# Reading a Nanobody's Grip on a UspA Domain

The target is a UspA domain-containing protein, from the universal stress protein family. The binder is a nanobody, which meets it with three loops: CDR1, CDR2 and CDR3. Residues are numbered sequentially along each chain. All structures and binding outcomes here are computer predictions; nobody has measured them.

Target sequence: MKDSHAHQFELGTDGPKVIVVGMDGSDSSYRAAAYAAGLARRQNALLAAVYVQPVMSAGAAVGAPVAETTDRIAEDLVAEIRTETDRVKGIFDFRWEFHTFRGDPYNGLVKAADQLKADAVVVGASEQAGHRIIGSVAVRLVKAGRWPVTVVP

Starting nanobody sequence: QVQLQESGGGLVQAGGSLKLSCTASGLTSSLQQMGWFRQIARKKREFVASIAVVSGITNYLDSVKGRFIISRDDAKNTLYLQMNSLKPEDTAVYYCAAAKSTPDELTEEQFDYWGQGTQVTVSS

Predicted structure:
Amino acid sequence: MKDSHAHQFELGTDGPKVIVVGMDGSDSSYRAAAYAAGLARRQNALLAAVYVQPVMSAGAAVGAPVAETTDRIAEDLVAEIRTETDRVKGIFDFRWEFHTFRGDPYNGLVKAADQLKADAVVVGASEQAGHRIIGSVAVRLVKAGRWPVTVVP
Amino acid sequence: QVQLQESGGGLVQAGGSLKLSCTASGLTSSLQQMGWFRQIARKKREFVASIAVVSGITNYLDSVKGRFIISRDDAKNTLYLQMNSLKPEDTAVYYCAAAKSTPDELTEEQFDYWGQGTQVTVSS
């Protein structure tokens, strides 16, 4: 089965136009964003920073407290990205957008990558028991086989 | 702070056209998305159209897709909504809105800044 993306993306002729980076506010996600920004700049691509806002499943209605908390995290993320891009404007310029999606991290990133027509997905490494490992989101993205995936330690 | 000011509303016959404008001022470099909402009677404001500031990606309410065209002039910090083939059910107060992020769900709660609204009335 051919990847519908493959015949429109060839090495050296049509590099990535949209790079999605998953962000959750962790240090590794910021390192992933910095790496992805460098790729986006060199490729003249859009960096789409994506925060997946968690929601309660199983029919529980979680009102304003959950939405308010995740909205604040989203606001802090976009503000920090803007602060960093403003500080280096004119020296290290790149096109970027900040997107939010709802759901669990994996399904949210898949939805984001589909809707944004991502050419590549970048995620940070997870930390488990004090070690940097490839977390379940990154493993699932690689196994899905739909996008080039970079995991940034 | 960002201030939004709409203009271009008015009375038009069914099948007619109007073009709404919205000028943004203040800290406009913080904006990631702009859009139009409308309020019919005492209902919640419903999403009409949006445009991402950097990529230019647009979204439309299904009932206006093909009839309304959202656009933006970066140099003037001005958002437009070209409304064609207007119907009586398009009658509403139209609001310009802007956000510091680009949320997947396009609800009024996801937009940070709002204009005062402009009345559009479509007569049959």

In the starting model, the nanobody lies against a target strand running from Trp96 to Arg102. Its CDR1 holds one end: the backbones of Ser29 and Ser30 hydrogen-bond to the target's Arg82, while the Gln32 side chain hydrogen-bonds to the backbone of Phe98 and rests on Trp96 and Glu97. In CDR2, Val54 lies on the target's Arg95 and Glu97, and Ser55 hydrogen-bonds to Glu97 through both backbone and side chain.

CDR3 runs alongside the strand. Its Thr102 pairs backbone to backbone with the target's Phe98 and Thr100, and Asp104 does so with Thr100. Two acids face two bases: Asp104 with the target's Lys111, and Glu105 with Arg102. Ser101 touches Phe98, and Asp112 sits near the target's Glu75, an acid close to an acid.

This starting design is the first template. Each design below edits the current template, which is replaced only when a design scores above it.

## p.Val54Gly/p.Pro103Ser

What happens when a CDR2 valine becomes glycine and a CDR3 proline becomes serine?

Computed binding goes far down, and the template stays. Val54 covers the target's Arg95 and Glu97, whereas Pro103 only grazes Thr100. The model does not place either new residue reliably, so their contacts cannot be read. Glycine has no side chain to replace valine's packing, which may contribute, but the two edits are not separated.

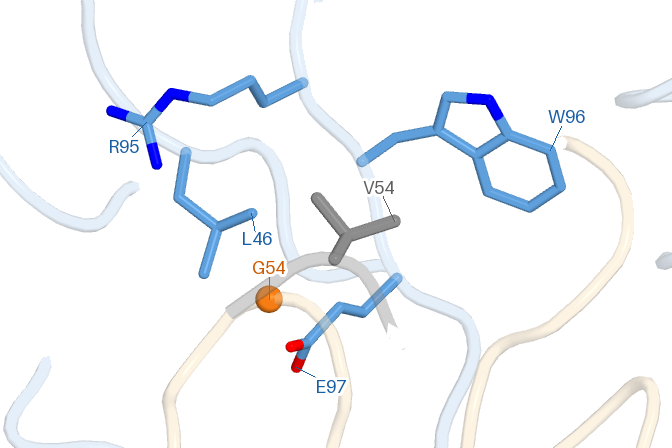
Close-up of p.Val54Gly, with the old side chain in gray, the new one in orange and the target's Leu46, Arg95, Trp96 and Glu97 in blue. Dashes in these pictures mark polar contacts in a single prediction; the text follows the consensus of the predictions, so the two can differ.

## p.Ser29Thr/p.Leu31Trp

Both edits fall in CDR1: serine to threonine, and leucine to a much larger tryptophan. Does the design score above or below the template?

It scores below, so the template is kept. Thr29 retains the backbone hydrogen bond to the target's Arg82, and position 31 has no lasting contact with the target before or after. The contacts leave this drop unexplained.

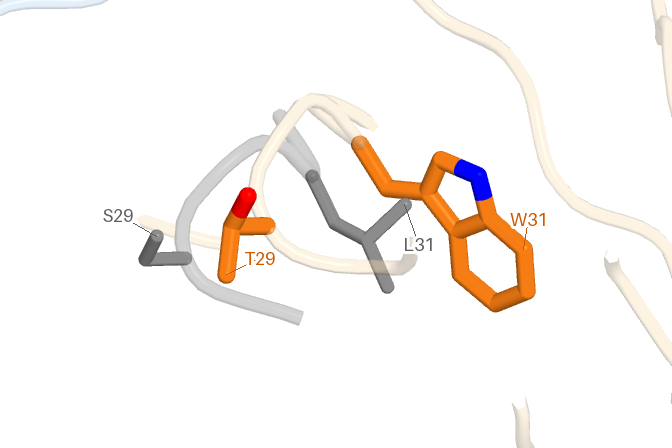
Close-up of p.Ser29Thr/p.Leu31Trp, with no target residue near enough to be drawn.

## p.Ser29Asp/p.Asp104Lys

One edit adds an acid in CDR1; the other turns a CDR3 acid into a base. How does the predicted affinity respond?

It falls a long way, and the template is unchanged. Asp104 forms a salt bridge with the target's Lys111, touches Phe101 and pairs through its backbone with Thr100. Neither replacement is positioned with confidence. Lysine at 104 would probably repel Lys111 where aspartate attracts it, though Ser29Asp could share the blame.

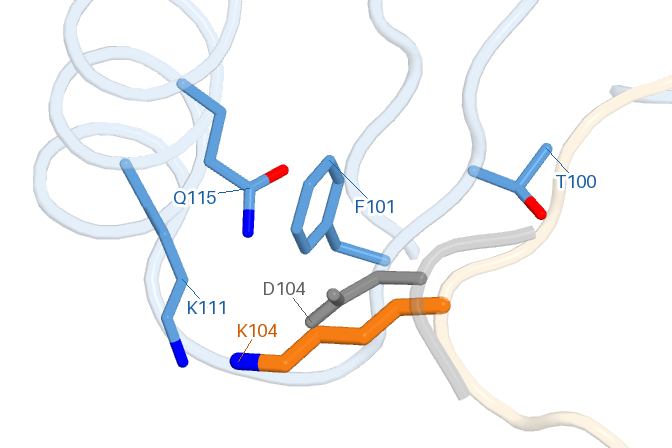
Close-up of p.Asp104Lys with the target's Thr100, Phe101, Lys111 and Gln115.

## p.Val54Leu

Here CDR2 position 54 changes alone, from valine to the slightly larger leucine. Is the extra bulk welcome?

The prediction says no: the design scores far below the template, which remains in place. Valine rests on the target's Arg95 and Glu97, but leucine's own pose is too uncertain to interpret. Since both residues are greasy, size is the likelier problem, perhaps because there is little spare room.

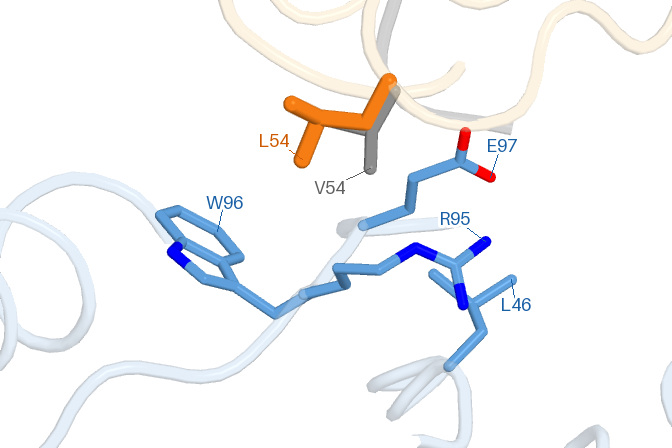
Close-up of p.Val54Leu, laid onto the earlier design's pose, with the target's Leu46, Arg95, Trp96 and Glu97.

## p.Asp104Glu

What does one lengthened acid do in CDR3, with the charge left as it was?

Predicted affinity rises, and this design becomes the new template. Glu104 keeps the salt bridge with the target's Lys111, the backbone pairing with Thr100 and the contact with Phe101. Its side chain also packs against Lys111 and hydrogen-bonds to the backbone of Arg102. Ser29 loses its bond to Arg82 in exchange. The longer side chain's added reach may explain the gain.

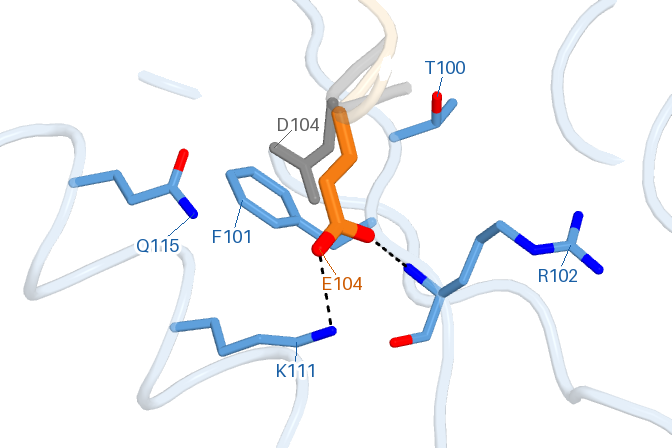
Close-up of p.Asp104Glu with the target's Thr100, Phe101, Arg102, Lys111 and Gln115.

## p.Ser30Gly/p.Pro103Lys

Suppose a CDR1 serine loses its side chain while a CDR3 proline becomes a long, charged lysine. Up or down?

Far down, by the computed scores, so the Glu104 template carries on. Gly30 keeps the backbone hydrogen bond to the target's Arg82 but loses the serine side chain's packing there. Lys103 actually touches Thr100 more firmly than proline did. These modest shifts do not account for so large a fall, nor show which edit matters more.

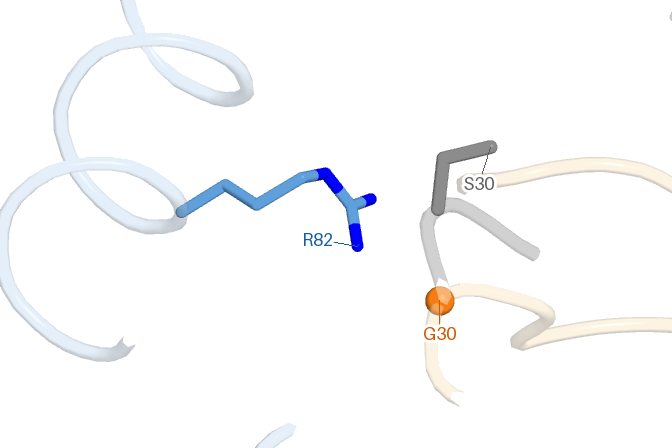
Close-up of p.Ser30Gly with the target's Arg82.

## p.Gln32Arg/p.Ser55Ala

Can CDR1 take an arginine for a glutamine while CDR2 trades a serine for alanine?

Not according to the model: computed binding drops steeply, and the template holds. Gln32 lies on the target's Glu97 and hydrogen-bonds to the backbone of Phe98; Ser55 hydrogen-bonds to Glu97 twice over. The new residues have no dependable pose. Alanine cannot supply serine's side-chain hydrogen bond, a likely cost, but arginine's share is unknown.

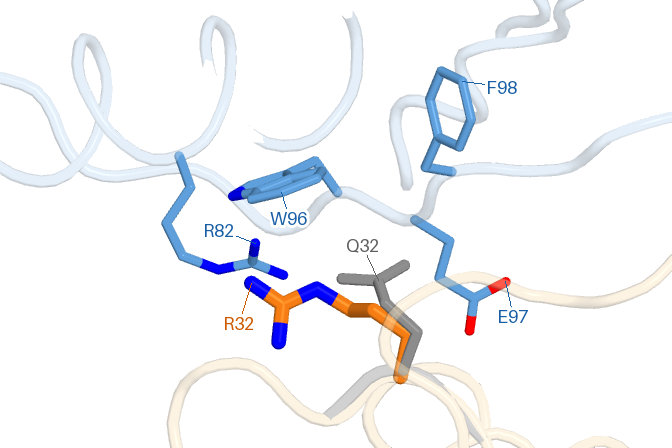
Close-up of p.Gln32Arg, laid onto the earlier design's pose, with the target's Arg82, Trp96, Glu97 and Phe98.

## p.Thr102Val/p.Gln110Lys

Two CDR3 edits come together, one making a side chain greasier and the other adding a positive charge. Where does the design land?

It scores above the template and takes its place. Val102 repeats threonine's contacts: backbone pairing with the target's Phe98 and Thr100, and packing on His99. Gln110 had no steady partner, whereas Lys110 forms a salt bridge with Asp71, despite lying near the like-charged Arg102. The binder's Glu105 now also packs on Arg102. The new charge pair may help, though valine's part is not isolated.

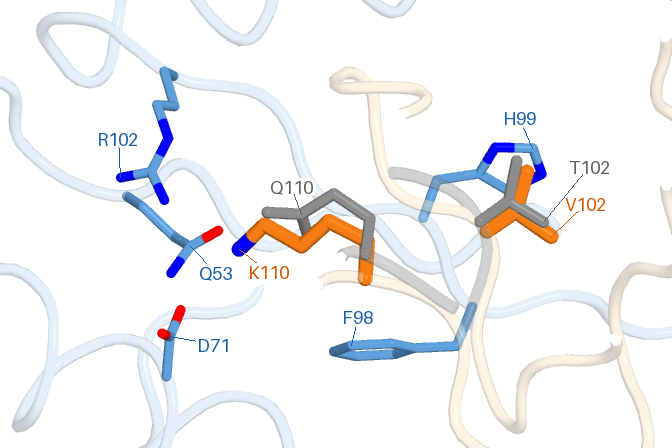
Close-up of p.Thr102Val/p.Gln110Lys with the target's Gln53, Asp71, Phe98, His99 and Arg102.

## p.Gln32Lys/p.Glu104Tyr

What if CDR1 gains a lysine and the CDR3 acid at 104 gives way to tyrosine?

The predicted affinity falls far, leaving the template as it is. At stake are Gln32's hold on the target's Glu97 and Phe98, and Glu104's contacts with Thr100, Phe101, Arg102 and Lys111. The model gives neither new side chain a trustworthy position. Tyrosine cannot form the salt bridge to Lys111, which may hurt, but lysine at 32 is an equally open suspect.

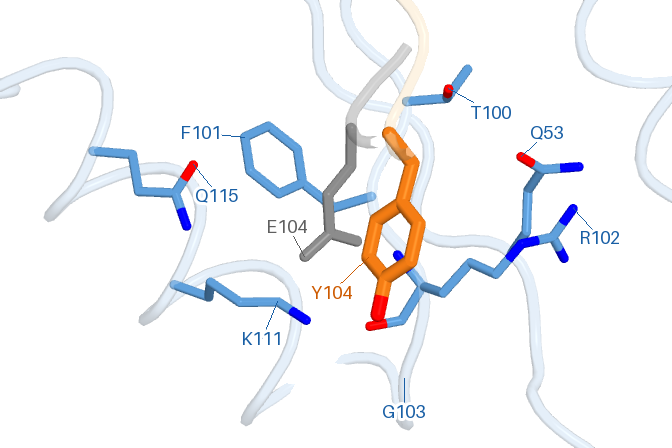
Close-up of p.Glu104Tyr, laid onto the earlier design's pose, with the target's Gln53, Thr100, Phe101, Arg102, Gly103, Lys111 and Gln115.

## p.Glu104Asn

Now position 104 changes alone, to a shorter, uncharged residue. Does the score move?

Hardly at all: computed binding holds level, and without a gain the template stays. Asn104 keeps the backbone pairing with the target's Thr100 and the packing on Phe101, but gives up the salt bridge with Lys111 and the hydrogen bond to Arg102's backbone. Gln32 meanwhile picks up packing on Trp96. The salt bridge therefore seems dispensable in this setting, perhaps because the retained contacts carry much of the load.

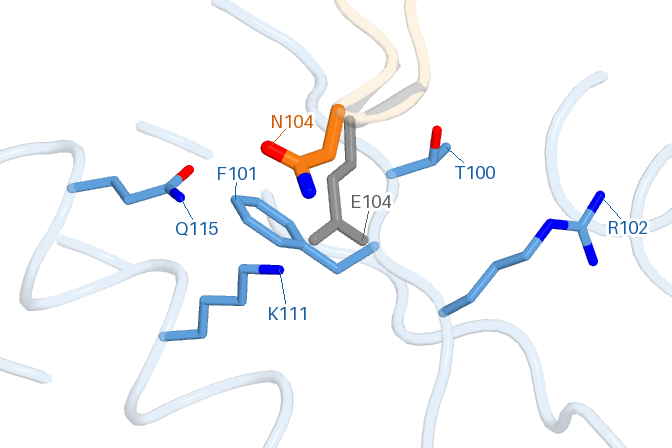
Close-up of p.Glu104Asn with the target's Thr100, Phe101, Arg102, Lys111 and Gln115.

## p.Val54Ala/p.Ser101Tyr

CDR2 position 54 shrinks to alanine as CDR3 position 101 grows from serine to tyrosine. What is the combined effect?

Computed binding goes up, and this design is the next template. Ala54 matches valine's contacts with the target's Glu97, a backbone hydrogen bond and packing. Ser101 touched only Phe98, but Tyr101 reaches Ala74, Val78, Phe98 and Thr100. New hydrogen bonds also run from the backbones of Val53 to Glu97 and of Glu104 to Thr100, and Val102 now packs on Glu97. Tyrosine's large aromatic surface is a plausible source of the gain, though alanine came with it.

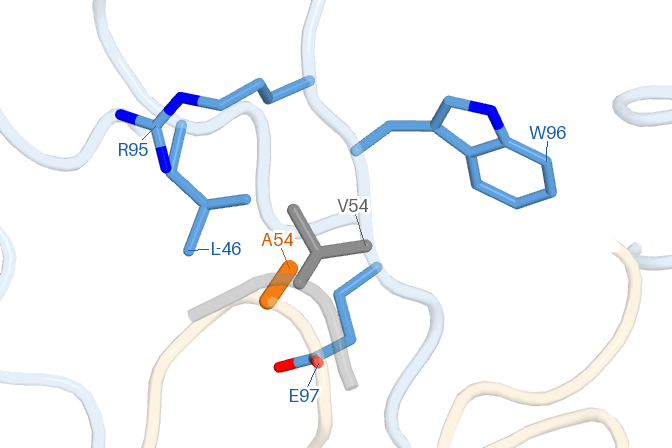
Close-up of p.Val54Ala with the target's Leu46, Arg95, Trp96 and Glu97.

## p.Ala52Gly/p.Ser55Trp

Would CDR2 profit from a large aromatic at 55, alongside a glycine at 52?

The design scores far below the template, which is kept. Trp55 does find partners, packing on the target's Val18, Leu46 and Arg95, and it keeps the backbone bond to Glu97. However, serine's side-chain hydrogen bond to Glu97 goes. So do Val53's bond to Glu97, Ile57's packing on Leu116 and Tyr101's on Val78. Trp55's bulk may be disturbing its neighbors, while Gly52 still just skims Glu97.

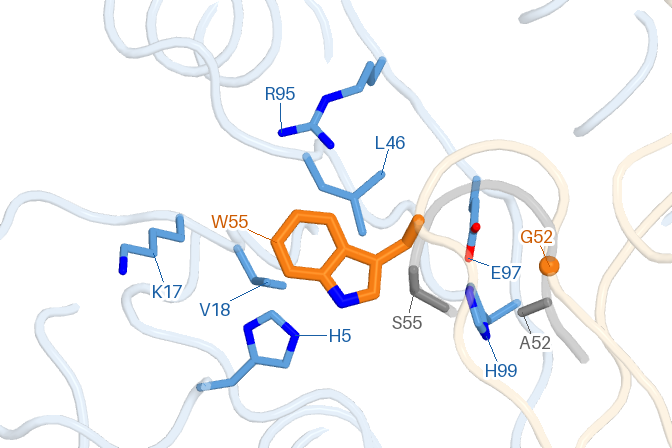
Close-up of p.Ala52Gly/p.Ser55Trp with the target's His5, Lys17, Val18, Leu46, Arg95, Glu97 and His99.

## p.Glu104Trp

How does position 104 respond to a bulky aromatic in place of its acid?

The score is about the same, so the template does not change. Trp104 loses the salt bridge with the target's Lys111 and the side-chain bond to Arg102's backbone, but it packs on both Phe101 and Arg102. Its backbone bonds to Thr100 survive, while Tyr101 lets go of Ala74. Aromatic packing may offset the lost charge pairing.

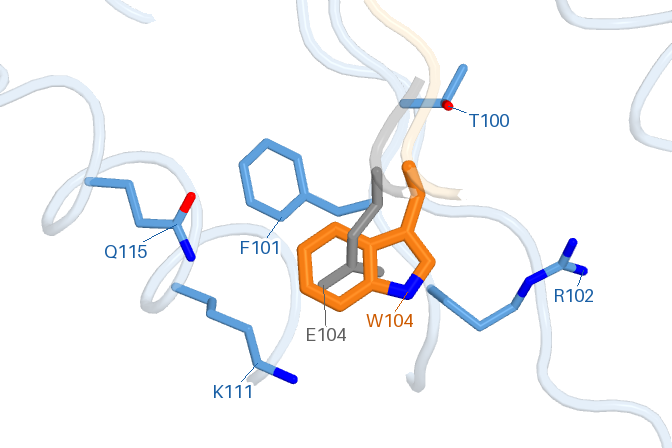
Close-up of p.Glu104Trp with the target's Thr100, Phe101, Arg102, Lys111 and Gln115.

## p.Ala54Pro

Can rigid proline stand in for alanine in CDR2?

It can, with no real change in predicted affinity; the template remains. Pro54 packs on the target's Leu46 and Glu97 but loses the backbone bond to Glu97. Val53's backbone bond and Val102's packing there vanish too. In return, Ser30 packs on Arg82 and Gln32 hydrogen-bonds to Trp96's backbone. Gains and losses appear to balance.

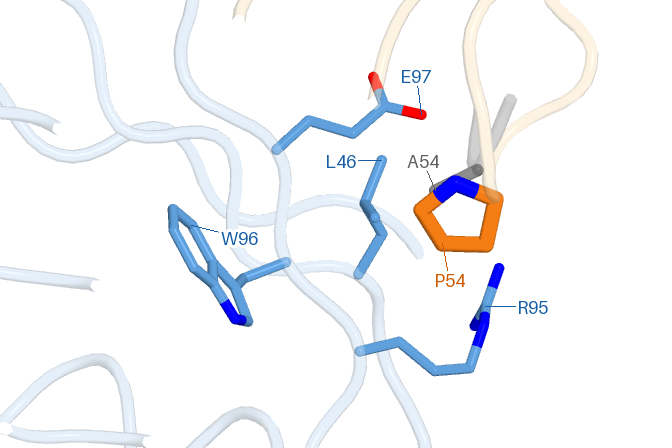
Close-up of p.Ala54Pro with the target's Leu46, Arg95, Trp96 and Glu97.

## p.Ala52Pro/p.Ser55Asp

This CDR2 pair brings a proline to 52 and an acid to 55. What does the model make of it?

Computed binding falls far below the template's, and nothing is carried forward. Ser55 hydrogen-bonds to the target's Glu97 through backbone and side chain, while Ala52 has only a passing contact there. Neither substitute's pose can be trusted. Aspartate would set one negative charge near another, a likely penalty, but proline's effect is not separated.

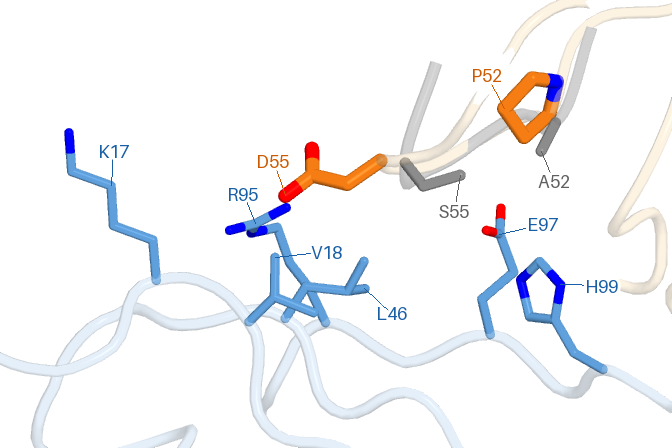
Close-up of p.Ala52Pro/p.Ser55Asp, laid onto the earlier design's pose, with the target's Lys17, Val18, Leu46, Arg95, Glu97 and His99.

## p.Ser30Asn

Does a longer polar side chain in CDR1 improve on serine?

The two are close to even in the computed scores, so serine stays in the template. Asn30 keeps the backbone hydrogen bond to the target's Arg82 and adds a side-chain hydrogen bond and packing on the same residue. Those extra contacts bring no clear predicted benefit, and the model does not show why.

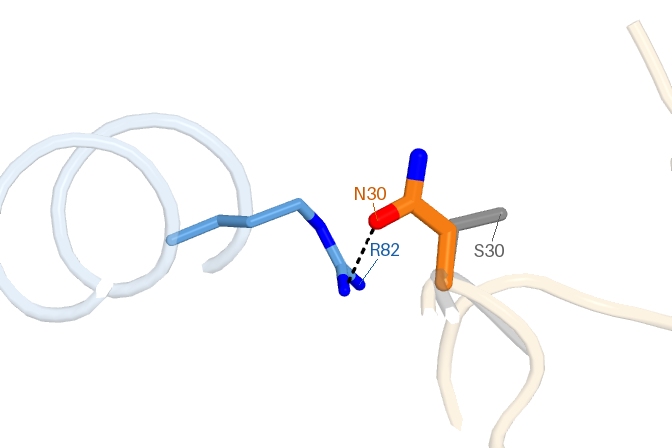
Close-up of p.Ser30Asn with the target's Arg82.

## p.Ile57Phe/p.Val102Gly

One edit enlarges a greasy CDR2 residue; the other strips a CDR3 side chain away. What follows?

Predicted affinity falls, and the template is retained. Phe57 still packs on the target's Leu116, as isoleucine did. Gly102 keeps the backbone pairing with Phe98 and Thr100 and adds a backbone bond to His99, but valine's packing on Glu97 and His99 disappears. Backbone bonds from Val53, Lys100 and Glu104 are lost as well, while Ser29 regains one to Arg82. The missing valine side chain is a reasonable suspect, not a proven one.

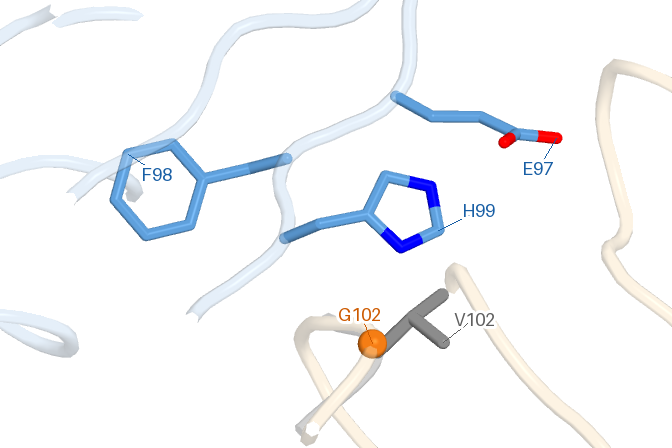
Close-up of p.Val102Gly with the target's Glu97, Phe98 and His99.

## p.Ile57Ser/p.Lys110Tyr

What if CDR2's isoleucine turns polar and CDR3's lysine becomes an uncharged aromatic?

The design scores far below the template, which stands. Ser57 has no steady contact where isoleucine packed on the target's Leu116, and Tyr110 only brushes Asp71 and Arg102 where lysine formed a salt bridge with Asp71. Backbone bonds from Val53 and Ala54 to Glu97, and from Lys100 to Arg82, also go. Losing a greasy contact and a charge pair together could well be costly, but the shares are unknown.

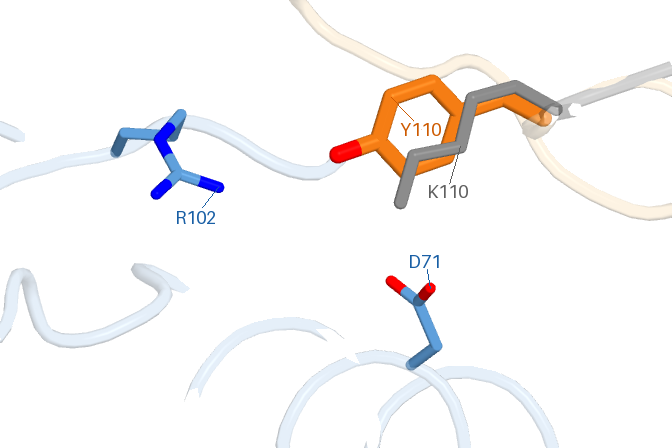
Close-up of p.Lys110Tyr with the target's Asp71 and Arg102.

## The best design

The last template is the best design overall, with predicted binding far above the start. It carries p.Val54Ala/p.Ser101Tyr/p.Thr102Val/p.Asp104Glu/p.Gln110Lys.

Best nanobody sequence: QVQLQESGGGLVQAGGSLKLSCTASGLTSSLQQMGWFRQIARKKREFVASIAVASGITNYLDSVKGRFIISRDDAKNTLYLQMNSLKPEDTAVYYCAAAKYVPEELTEEKFDYWGQGTQVTVSS

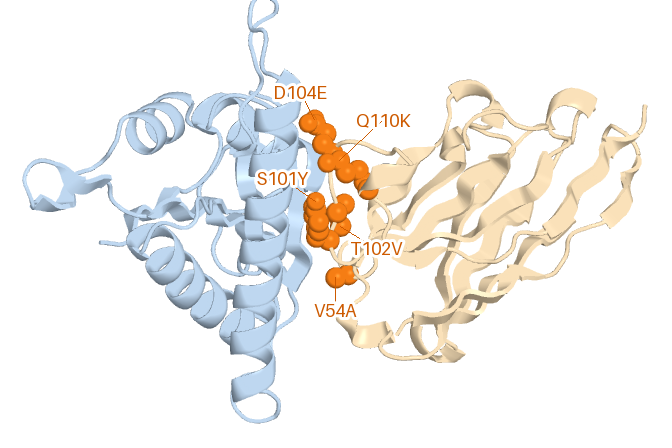
The whole final complex, with the target in pale blue, the binder in pale orange and the side chains that differ from the start as orange spheres.

## What this target wants from a binder

The predictions favor a CDR3 that pairs along the target's strand from Phe98 to Thr100 and adds side chains suited to each neighbor. At binder position 101, a large aromatic such as tyrosine can cover Ala74, Val78 and Phe98. At 102, valine packs on Glu97 and His99, and glycine there belongs to a weaker-scoring pair. At 110, lysine suits the target's Asp71. The support for all three comes from paired edits, so it is suggestive.

Position 104 is more forgiving than its salt bridge implies. Glutamate scores above aspartate, yet asparagine and tryptophan alone roughly match glutamate. Lysine and tyrosine appear only in pairs that score far lower; lysine facing Lys111 is the one to avoid on charge grounds.

In CDR2, position 55 favors serine, small and able to hydrogen-bond to Glu97. Alanine, tryptophan and aspartate all sit in pairs that fall far. Position 54 favors modest size: alanine and proline score alike, while leucine, tested alone in the starting design, drops sharply. Glycine there is doubtful, having been tried only in a pair. Position 57 appears to want a greasy side chain against Leu116.

In CDR1, keeping Gln32 is the cautious choice, since arginine and lysine both occur in pairs that fall far. At position 30, serine and asparagine score about equally beside Arg82.

More contacts do not guarantee a better score. The predictions favor keeping the strand pairing and the Glu97 hydrogen bonds, matching charges to the target's, and adding bulk only where the surface has room for it.